# Fitting an antibody to a DUF4359 protein

Our target was a DUF4359 domain-containing protein from Aquimarina, possibly a single domain of it.

Target sequence: MKPKLQTILLAISTILLGGLAYWHYLEANFSAKVIKDRELTITNYKKVINAMGRSGDISVKKLKTELRKEFDVDEKPGYNDYAKEYYYVLYPKKYEVNSREIWDFRGLELILDEEKAFKTITMYKP

The site combined strands bearing several tyrosines with loops rich in charged and aromatic residues. Facing it was an antibody Fv, which we number sequentially along each chain.

Starting design: VH: EVQLQESGPSLVKPSQTLSLTCSVTGDSITRNIWNWIRKFPGNKLEYMGYILSKDITDYNPSLKSRISITRDTSKNQYYLQLNSVTTEDTATYYCARLTYSEGMAYWGQGTTLTVSS VL: DVLMTQTPLSLPVSLGDQASISCRSSQSLLDKDGFNMLEWYLQKPGQSPKLLIYKASNRYSGVPDRFSGSGSGTDFTLKISRVEAEDLGVYYCFQALFAPLTFGAGTKLELK

Folding the sequences together gives this model.
């Protein structure tokens, strides 16, 4: 297995474990409405993992191409001057036909360092 | 400080297309929800629509056949296009940022459009 | 569409009066996280609308504490404990949960 593929698989595993831990926390403490929100969050993490797997490396250009299959991603990143980080907001393409709640599209953020290299994926908080 | 400013014509003829620009400083339009709202004579507010991302917009059904909201992230601007205007489209037009945490705390000053022959 | 019904449409007051404005939505505005996504705005002549209350009961920064919001689900109230001249204008409720987002018809707060 190539070293870059091992690194990608490790990153995917870390994201899955993070998502699973958050799921168990919510399940222990929240109502059925909160459980549905957690399911949407997990689905979004799965889409990111699949995009990373399809890219075959951590090239941001390739990652954005794969992410655009599942998310609406802008051409240019935003910049967080405090954190010295670039970011792309990852809005999932619409799946919620039965719900008109405008906040159902809570997304993720793809975070890049100052060199615009991949750093991490986090939850986009409203 | 977040600031929004509307710009565009003050007079448009019936059947023409209205085009307005909202220029944003102090925040990136790549986050949050960016809205167009209008106020009619007689103090009725109408929510027109929003843009969330390049491909995610939503429009008031009463306007859906005539309205388009787009953006340019390189200029940090978003736009309203309203086709086939009539005198009933005479209003003051506002842009506003909507956040989950605090609603619409930031609005433009408004631009008044008259539709008249 | 979520219908927002405000009452009264006109509210004449004397300075120092209490004022109460009702807003009823045709659907519950309680979101999946337990917040009521109802907002109150004031528009004075010649100005843009100003946010007063978000999530039904939270005062926006700089809003005097004589303004209070209450209610849940479909029934909401804005109260002004002691009306001042600077409070005159048109008050709107707004639901920020379901597309298309919708305003109430407005309540004009004016001197008797």
């Amino acid at each position: 297995m190539k070293p870059k593929l091992q690194t990608i698989l490790l990153a995917i595993s870390t994201i899955l474990l993070g998502g699973l831990a958050y799921w168990h926390y919510l399940e222990a403490n929240f109502s059925a409405k909160v459980i549905k929100d957690r399911e949407l969050t997990i689905t979004n993490y799965k889409k990111v993992i699949n995009a990373m797997g399809r890219s075959g490396d951590i090239s941001v250009k390739k990652l954005k191409t794969e992410l655009r299959k599942e998310f609406d991603v802008d051409e240019k990143p935003g910049y967080n001057d405090y954190a010295k980080e670039y970011y792309y907001v990852l809005y999932p393409k619409k799946y919620e036909v039965n719900s008109r709640e405008i906040w159902d599209f809570r997304g993720l953020e793809l975070i890049l360092d100052e060199e615009k290299a991949f750093k991490t994926i986090t939850m986009y908080k409203p | 400080e977040v600031q929004l400013q509307e710009s565009g014509p003050s007079l448009v003829k019936p059947s023409q297309t209205l085009s307005l620009t909202c220029s944003v400083t102090g925040d990136s339009i790549t986050r949050n929800i960016w809205n167009w709202i209008r106020k009619f004579p007689g103090n009725k507010l109408e929510y027109m629509g929003y843009i969330l991302s390049k491909d995610i917009t939503d429009y008031n059904p009463s306007l859906k056949s005539r309205i388009s909201i787009t953006r340019d992230t390189s200029k940090n601007q978003y736009y309203l296009q309203l086709n086939s205007v009539t005198t009933e489209d005479t209003a003051t037009y506002y842009c506003a940022r909507l956040t989950y945490s605090e609603g619409m705390a930031y609005w433009g000053q408004g631009t008044t459009l008259t539709v008249s022959s | 569409d979520v219908l927002m019904t405000q009452t009264p449409l006109s509210l004449p007051v004397s300075l120092g009066d209490q004022a109460s404005i009702s807003c009823r939505s045709s659907q519950s505005l309680l979101d999946k996280d337990g917040f009521n996504m109802l907002e109150w705005y004031l528009q004075k002549p010649g100005q843009s609308p100003k946010l007063l209350i978000y999530k039904a009961s939270n005062r926006y920064s700089g809003v005097p504490d004589r303004f209070s919001g209450s209610g849940s689900g479909t029934d909401f109230t804005l109260k002004i404990s002691r009306v001042e001249a600077e409070d005159l204008g048109v008050y709107y409720c707004f639901q920020a949960l379901f597309a298309p987002l919708t305003f109430g018809a407005g309540t004009k707060l004016e001197l008797k």

Every structure and binding effect here came from computation, with nothing measured. Each variant was compared with the parent sequence, meaning the best design up to that point.

## 1. Heavy-chain 32, 33 and 102

We begin with three heavy-chain mutations: asparagine 32 to alanine, isoleucine 33 to leucine and glutamate 102 to serine. Asn32 had hydrogen-bonded through its backbone to target Tyr124, Ile33 lay against target Trp103, and Glu102 had no stable contact.

Once these were introduced, the predicted interaction persisted essentially unaltered, so the parent stayed. Alanine kept the backbone bond, leucine still met Trp103, and serine made no lasting contact, which may explain why so little changed.

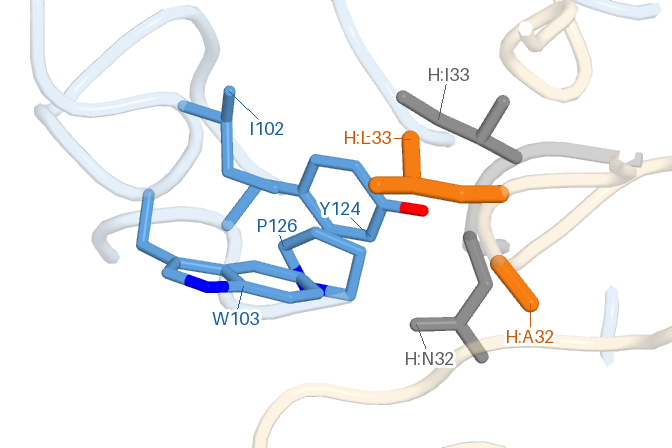
Heavy-chain isoleucine 33 to leucine and asparagine 32 to alanine near target Trp103 and Tyr124, with old side chains gray, new ones orange and target residues blue. Throughout, dashed lines are the polar contacts of just the one model drawn; the text follows the consensus of the predictions, so the two can differ.

## 2. Heavy-chain 31 and light-chain 31

This variant paired heavy-chain arginine 31 to tyrosine with light-chain aspartate 31 to glutamine. The arginine had rested on target Tyr87 and Tyr124 and formed a salt bridge with Glu109. The aspartate had a backbone hydrogen bond to target Lys33.

The pair probably left the binder holding the target less tightly, as modelled, and was dropped. No reliable pose emerged. Losing the salt bridge was a plausible cause, but we could not separate the two mutations.

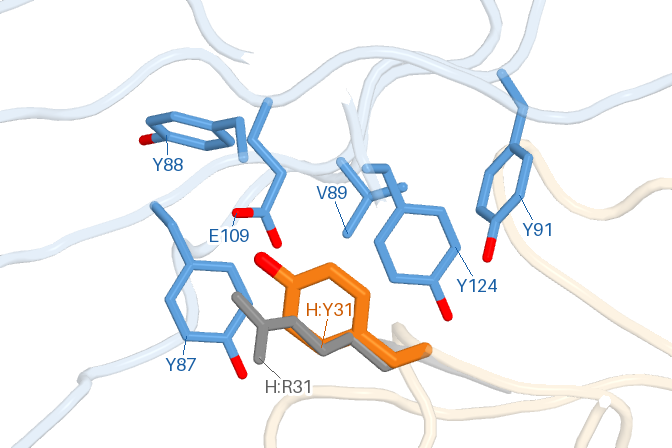
Heavy-chain arginine 31 to tyrosine, laid onto the earlier pose, near target Tyr87, Glu109 and Tyr124.

## 3. Heavy-chain 30

Next came heavy-chain threonine 30 to histidine, in CDR-H1. The threonine had only grazed target Asp74, Gly78, Tyr87, Val89 and Tyr91.

Here's what the mutation did: it raised predicted affinity, giving us a new parent sequence. Histidine settled against target Asp74, Pro77, Gly78 and Tyr87 and hydrogen-bonded to the Lys76 backbone. Its longer polar side chain apparently reached a loop that threonine could hardly use.

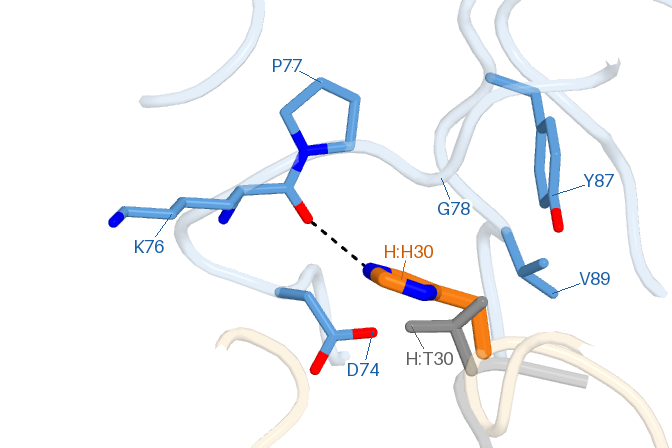
Heavy-chain threonine 30 to histidine beside target Asp74, Lys76, Pro77, Gly78 and Tyr87.

## 4. Heavy-chain 33 and 100, light-chain 32

Here heavy-chain isoleucine 33 to leucine and tyrosine 100 to lysine accompanied light-chain lysine 32 to serine. Both old heavy-chain residues had touched target Trp103, with Tyr100 also reaching Lys125 and Pro126. Light-chain Lys32 had contacted target Lys33 and Glu101 and paired with Asp104.

With these introduced, the computed interaction strengthened, and all three were carried forward. Leu33 and Lys100 still leaned on Trp103, while Ser32 gave up the salt bridge for hydrogen bonds to Glu101. That exchange may have helped, though no single mutation could take the credit.

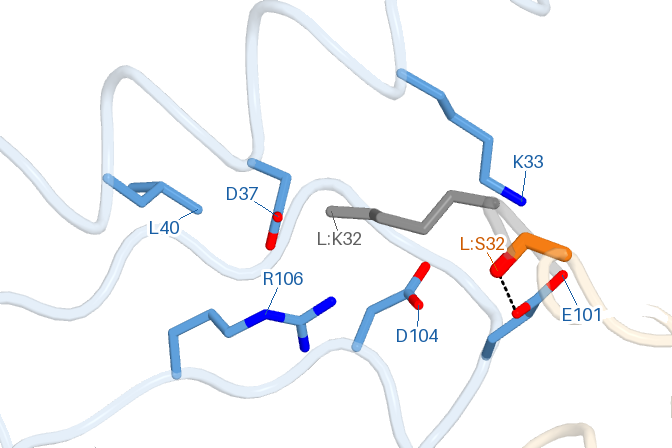
Light-chain lysine 32 to serine near target Lys33, Glu101 and Asp104.

## 5. Light-chain 98

In CDR-L3, light-chain phenylalanine 98 to isoleucine replaced a ring that had lain against target Arg100 and Glu101.

This probably left predicted binding just as tight, and the parent was retained. Isoleucine touched only Arg100, suggesting that the ring's contact with Glu101 had been worth little.

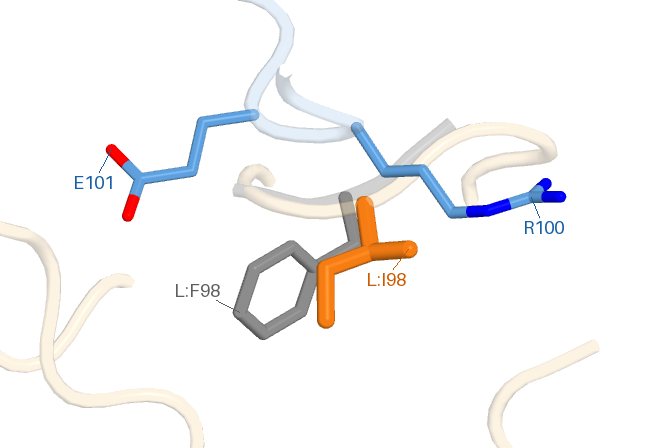
Light-chain phenylalanine 98 to isoleucine beside target Arg100 and Glu101.

## 6. Heavy-chain 31 and light-chain 101

Heavy-chain arginine 31 to histidine came with light-chain leucine 101 to proline. The arginine had engaged target Tyr87, Tyr124 and Glu109, and the leucine had touched target Ile102.

What did they do? They lowered predicted affinity, and neither was kept. Proline still met Ile102 and histidine both tyrosines, but the salt bridge to Glu109 became a hydrogen bond. The missing charge was a likely cost, though proline might have contributed.

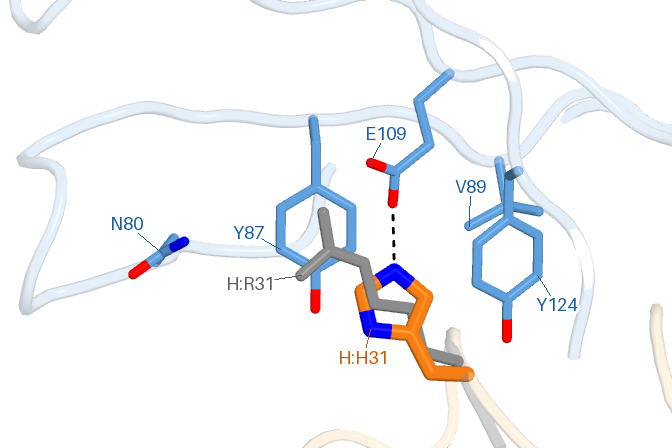
Heavy-chain arginine 31 to histidine among target Tyr87, Glu109 and Tyr124.

## 7. Light-chain 33

Light-chain aspartate 33 to leucine altered a CDR-L1 residue that, in this parent, formed a salt bridge with target Lys125.

Once leucine was introduced, the modelled interaction weakened, so aspartate stayed. Leucine found no stable partner, and light-chain Ser32 lost its backbone bond to target Glu101. Presumably a hydrocarbon side chain could not replace the charge pairing.

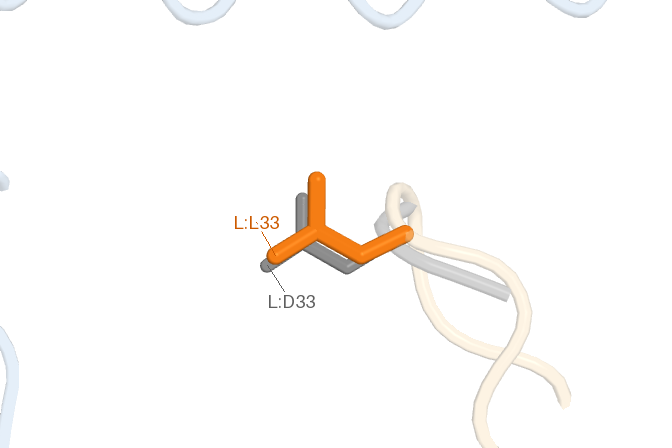
Light-chain aspartate 33 to leucine, with the old binder laid onto the new pose and no target residue close enough to draw.

## 8. Heavy-chain 33

Heavy-chain leucine 33 to glutamate put an acid where leucine had pressed against target Trp103.

By the prediction, this left the binder holding on far less tightly, and it was discarded. With no trustworthy pose, we can only infer the reason: burying a charge against tryptophan would mean shedding water without gaining a partner.

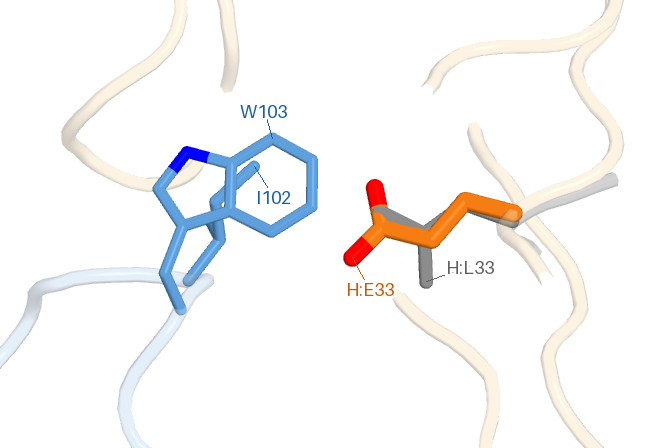
Heavy-chain leucine 33 to glutamate near target Ile102 and Trp103.

## 9. Heavy-chain 30 and 55

This variant combined heavy-chain histidine 30 to asparagine and aspartate 55 to arginine. His30 had nestled against the target's Asp74 to Gly78 loop and Tyr87, while Asp55 sat near another negative charge, target Asp72.

Here's what the pair did: it raised computed affinity, and both entered the parent sequence. Asn30 kept the bond to the Lys76 backbone and added hydrogen bonds to Asp74 and, through its own backbone, Tyr91. Arg55 turned repulsion from Asp72 into a salt bridge. Both plausibly suited this acidic patch, but their shares were unknown.

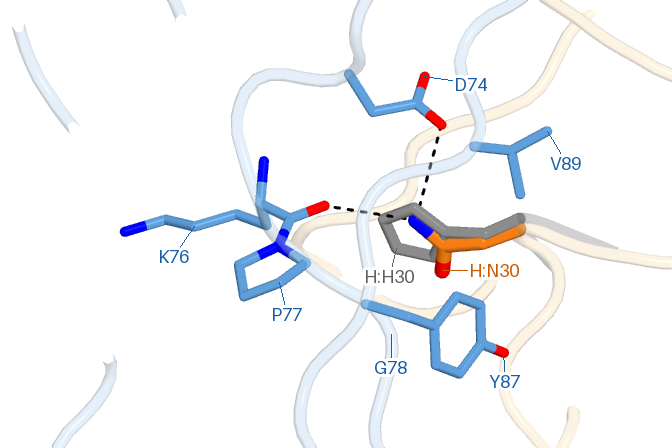
Heavy-chain histidine 30 to asparagine near target Asp74, Lys76, Gly78 and Tyr87.

## 10. Heavy-chain 30

Heavy-chain asparagine 30 to aspartate changed the amide that had hydrogen-bonded to target Asp74 and the Lys76 backbone.

Once aspartate was introduced, the predicted interaction weakened sharply, and asparagine remained. Both bonds vanished, and a new one to target Tyr87 evidently did not compensate. The shape was nearly identical, so the likely trouble was replacing a hydrogen-bond donor with a negative charge beside Asp74.

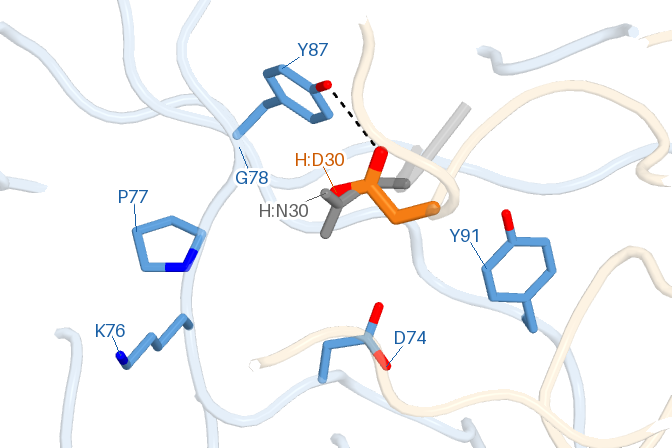
Heavy-chain asparagine 30 to aspartate near target Asp74, Lys76 and Tyr87.

## 11. Heavy-chain 30 and 100, light-chain 32

Three mutations restored starting residues: heavy-chain asparagine 30 to threonine and lysine 100 to tyrosine, and light-chain serine 32 to lysine. Asn30 had bonded to target Asp74 and Lys76, Lys100 had touched Trp103, and Ser32 had bonded to Glu101.

Together they probably left binding far looser, as computed, and the parent stood. Tyr100 still met Trp103, and Lys32 regained the salt bridge to Asp104, but the hydrogen bonds to Asp74, Lys76 and Glu101 disappeared. Those losses may have mattered, though we could not divide the blame.

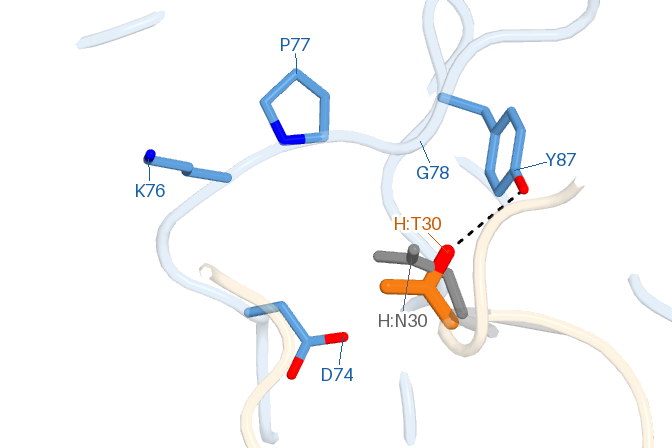
Heavy-chain asparagine 30 to threonine near target Asp74, Lys76 and Tyr87.

## 12. Heavy-chain 98

In CDR-H3, heavy-chain leucine 98 to glutamate changed another neighbor of target Trp103.

The effect was to lower predicted affinity, so leucine was retained. Glutamate still lay against the tryptophan, which suggests that contact alone was insufficient and the ring preferred a nonpolar partner here.

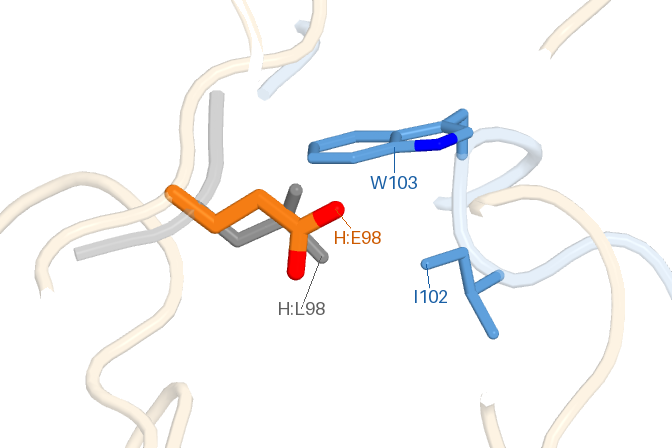
Heavy-chain leucine 98 to glutamate near target Ile102 and Trp103.

## 13. Heavy-chain 100

Heavy-chain lysine 100 to methionine removed the charge from a side chain that had rested on target Trp103.

With methionine introduced, the computed interaction weakened, and lysine stayed. Methionine touched Trp103 too, so the contacts did not explain the result. Lysine's charge might have favored the aromatic ring, but that is conjecture.

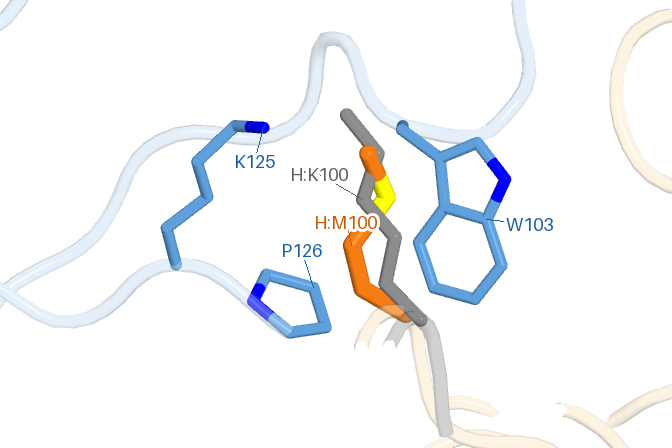
Heavy-chain lysine 100 to methionine near target Trp103, Lys125 and Pro126.

## 14. Heavy-chain 33

Heavy-chain leucine 33 to serine placed a small polar residue where leucine had met target Trp103.

This probably loosened binding, according to the prediction, and was set aside. Serine made no lasting target contact. Taken with the glutamate variant, this suggested that the position needed nonpolar bulk, which isoleucine and leucine both supplied.

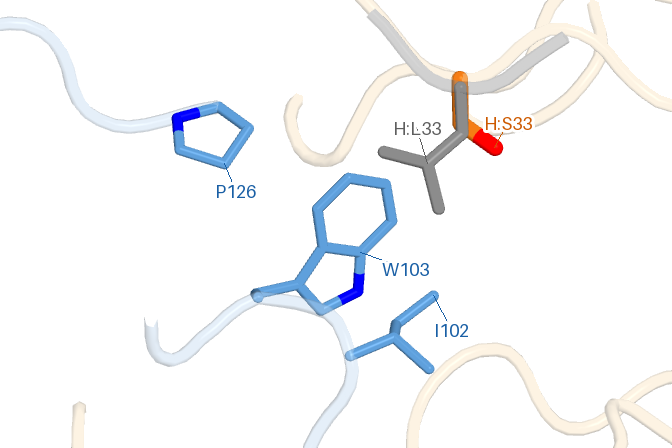
Heavy-chain leucine 33 to serine near target Ile102 and Trp103.

## 15. Light-chain 98

Light-chain phenylalanine 98 to serine took away the ring lying on target Arg100 and Glu101.

Here's what that did: it raised predicted affinity, and the variant became the parent sequence. Serine still touched Arg100 and now hydrogen-bonded to its backbone, something neither phenylalanine nor isoleucine could do with its side chain. That bond may explain the gain, although heavy-chain contacts also shifted, with Leu33 reaching target Phe105 and Ile56 moving to Tyr91 and Tyr95.

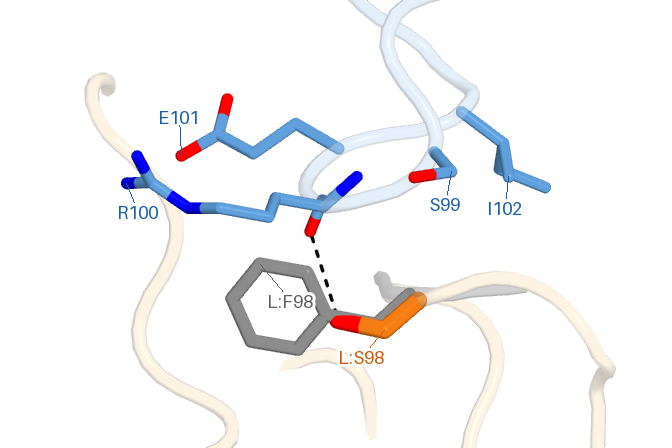
Light-chain phenylalanine 98 to serine beside target Ser99, Arg100 and Glu101.

## 16. Heavy-chain 31

Heavy-chain arginine 31 to glutamine neutralized the residue that lay on target Tyr87 and Tyr124 and paired with Glu109.

Once glutamine was introduced, the modelled interaction weakened, so arginine was kept. Glutamine held both tyrosines and added target Val89, but offered Glu109 only a hydrogen bond. Extra contact apparently could not make up for the charge.

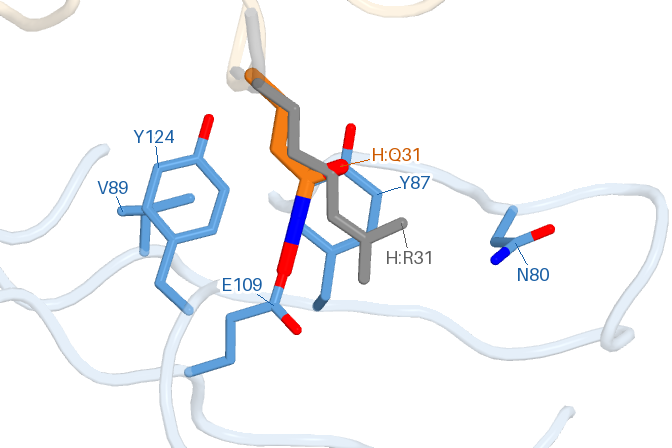
Heavy-chain arginine 31 to glutamine among target Tyr87, Val89, Glu109 and Tyr124.

## 17. Heavy-chain 31

Heavy-chain arginine 31 to histidine, this time alone, again changed the partner of target Tyr87, Tyr124 and Glu109.

It probably left predicted binding less tight, and the parent was unchanged. Like glutamine, histidine touched both tyrosines and Val89 and hydrogen-bonded to Glu109. Every replacement tried here lacked arginine's full positive charge, pointing to the salt bridge as the likely advantage.

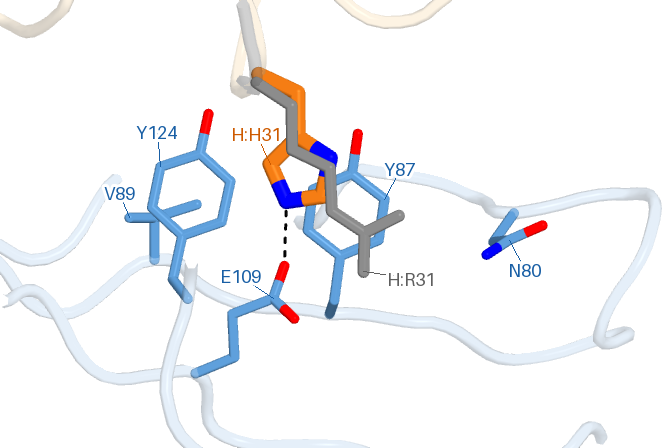
Heavy-chain arginine 31 to histidine among target Tyr87, Val89, Glu109 and Tyr124.

## What this target wants

The best design overall was variant 15, predicted to bind far better than the start, with a confidently modelled interface. It carried heavy-chain Asn30, Leu33, Arg55 and Lys100, and light-chain Ser32 and Ser98.

Final design: VH: EVQLQESGPSLVKPSQTLSLTCSVTGDSINRNLWNWIRKFPGNKLEYMGYILSKRITDYNPSLKSRISITRDTSKNQYYLQLNSVTTEDTATYYCARLTKSEGMAYWGQGTTLTVSS VL: DVLMTQTPLSLPVSLGDQASISCRSSQSLLDSDGFNMLEWYLQKPGQSPKLLIYKASNRYSGVPDRFSGSGSGTDFTLKISRVEAEDLGVYYCFQALSAPLTFGAGTKLELK

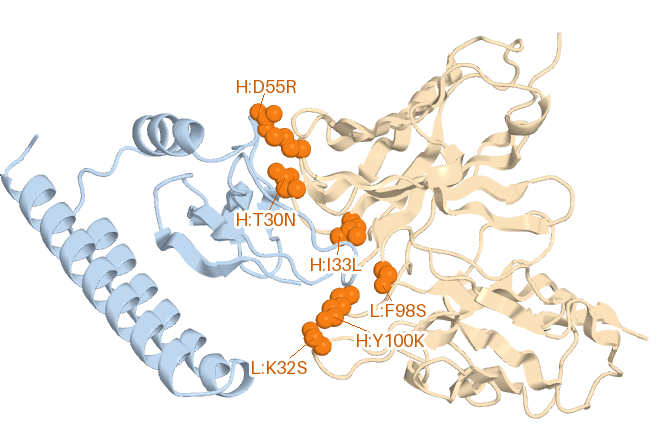
The final complex, with the target pale blue, the binder pale orange and side chains that differ from the start as orange spheres.

So what did the predictions favor? Around target Trp103, they favored nonpolar side chains at heavy-chain 33 and 98, and lysine over methionine at heavy-chain 100. Facing the target's acids, they favored heavy-chain Arg31 for Glu109 and a neutral hydrogen-bond donor at heavy-chain 30 for Asp74 and the Lys76 backbone. Heavy-chain Arg55 complemented Asp72, although it was never tested alone.

On the light chain, they favored a small hydroxyl at 98 for the target's Arg100 backbone, and aspartate over leucine at 33. Light-chain Ser32 bonded to target Glu101, but also arrived with other mutations.

The things to avoid, by these predictions, were acids at heavy-chain 30, 33 and 98, too small a side chain at heavy-chain 33, and any loss of the positive charge at heavy-chain 31.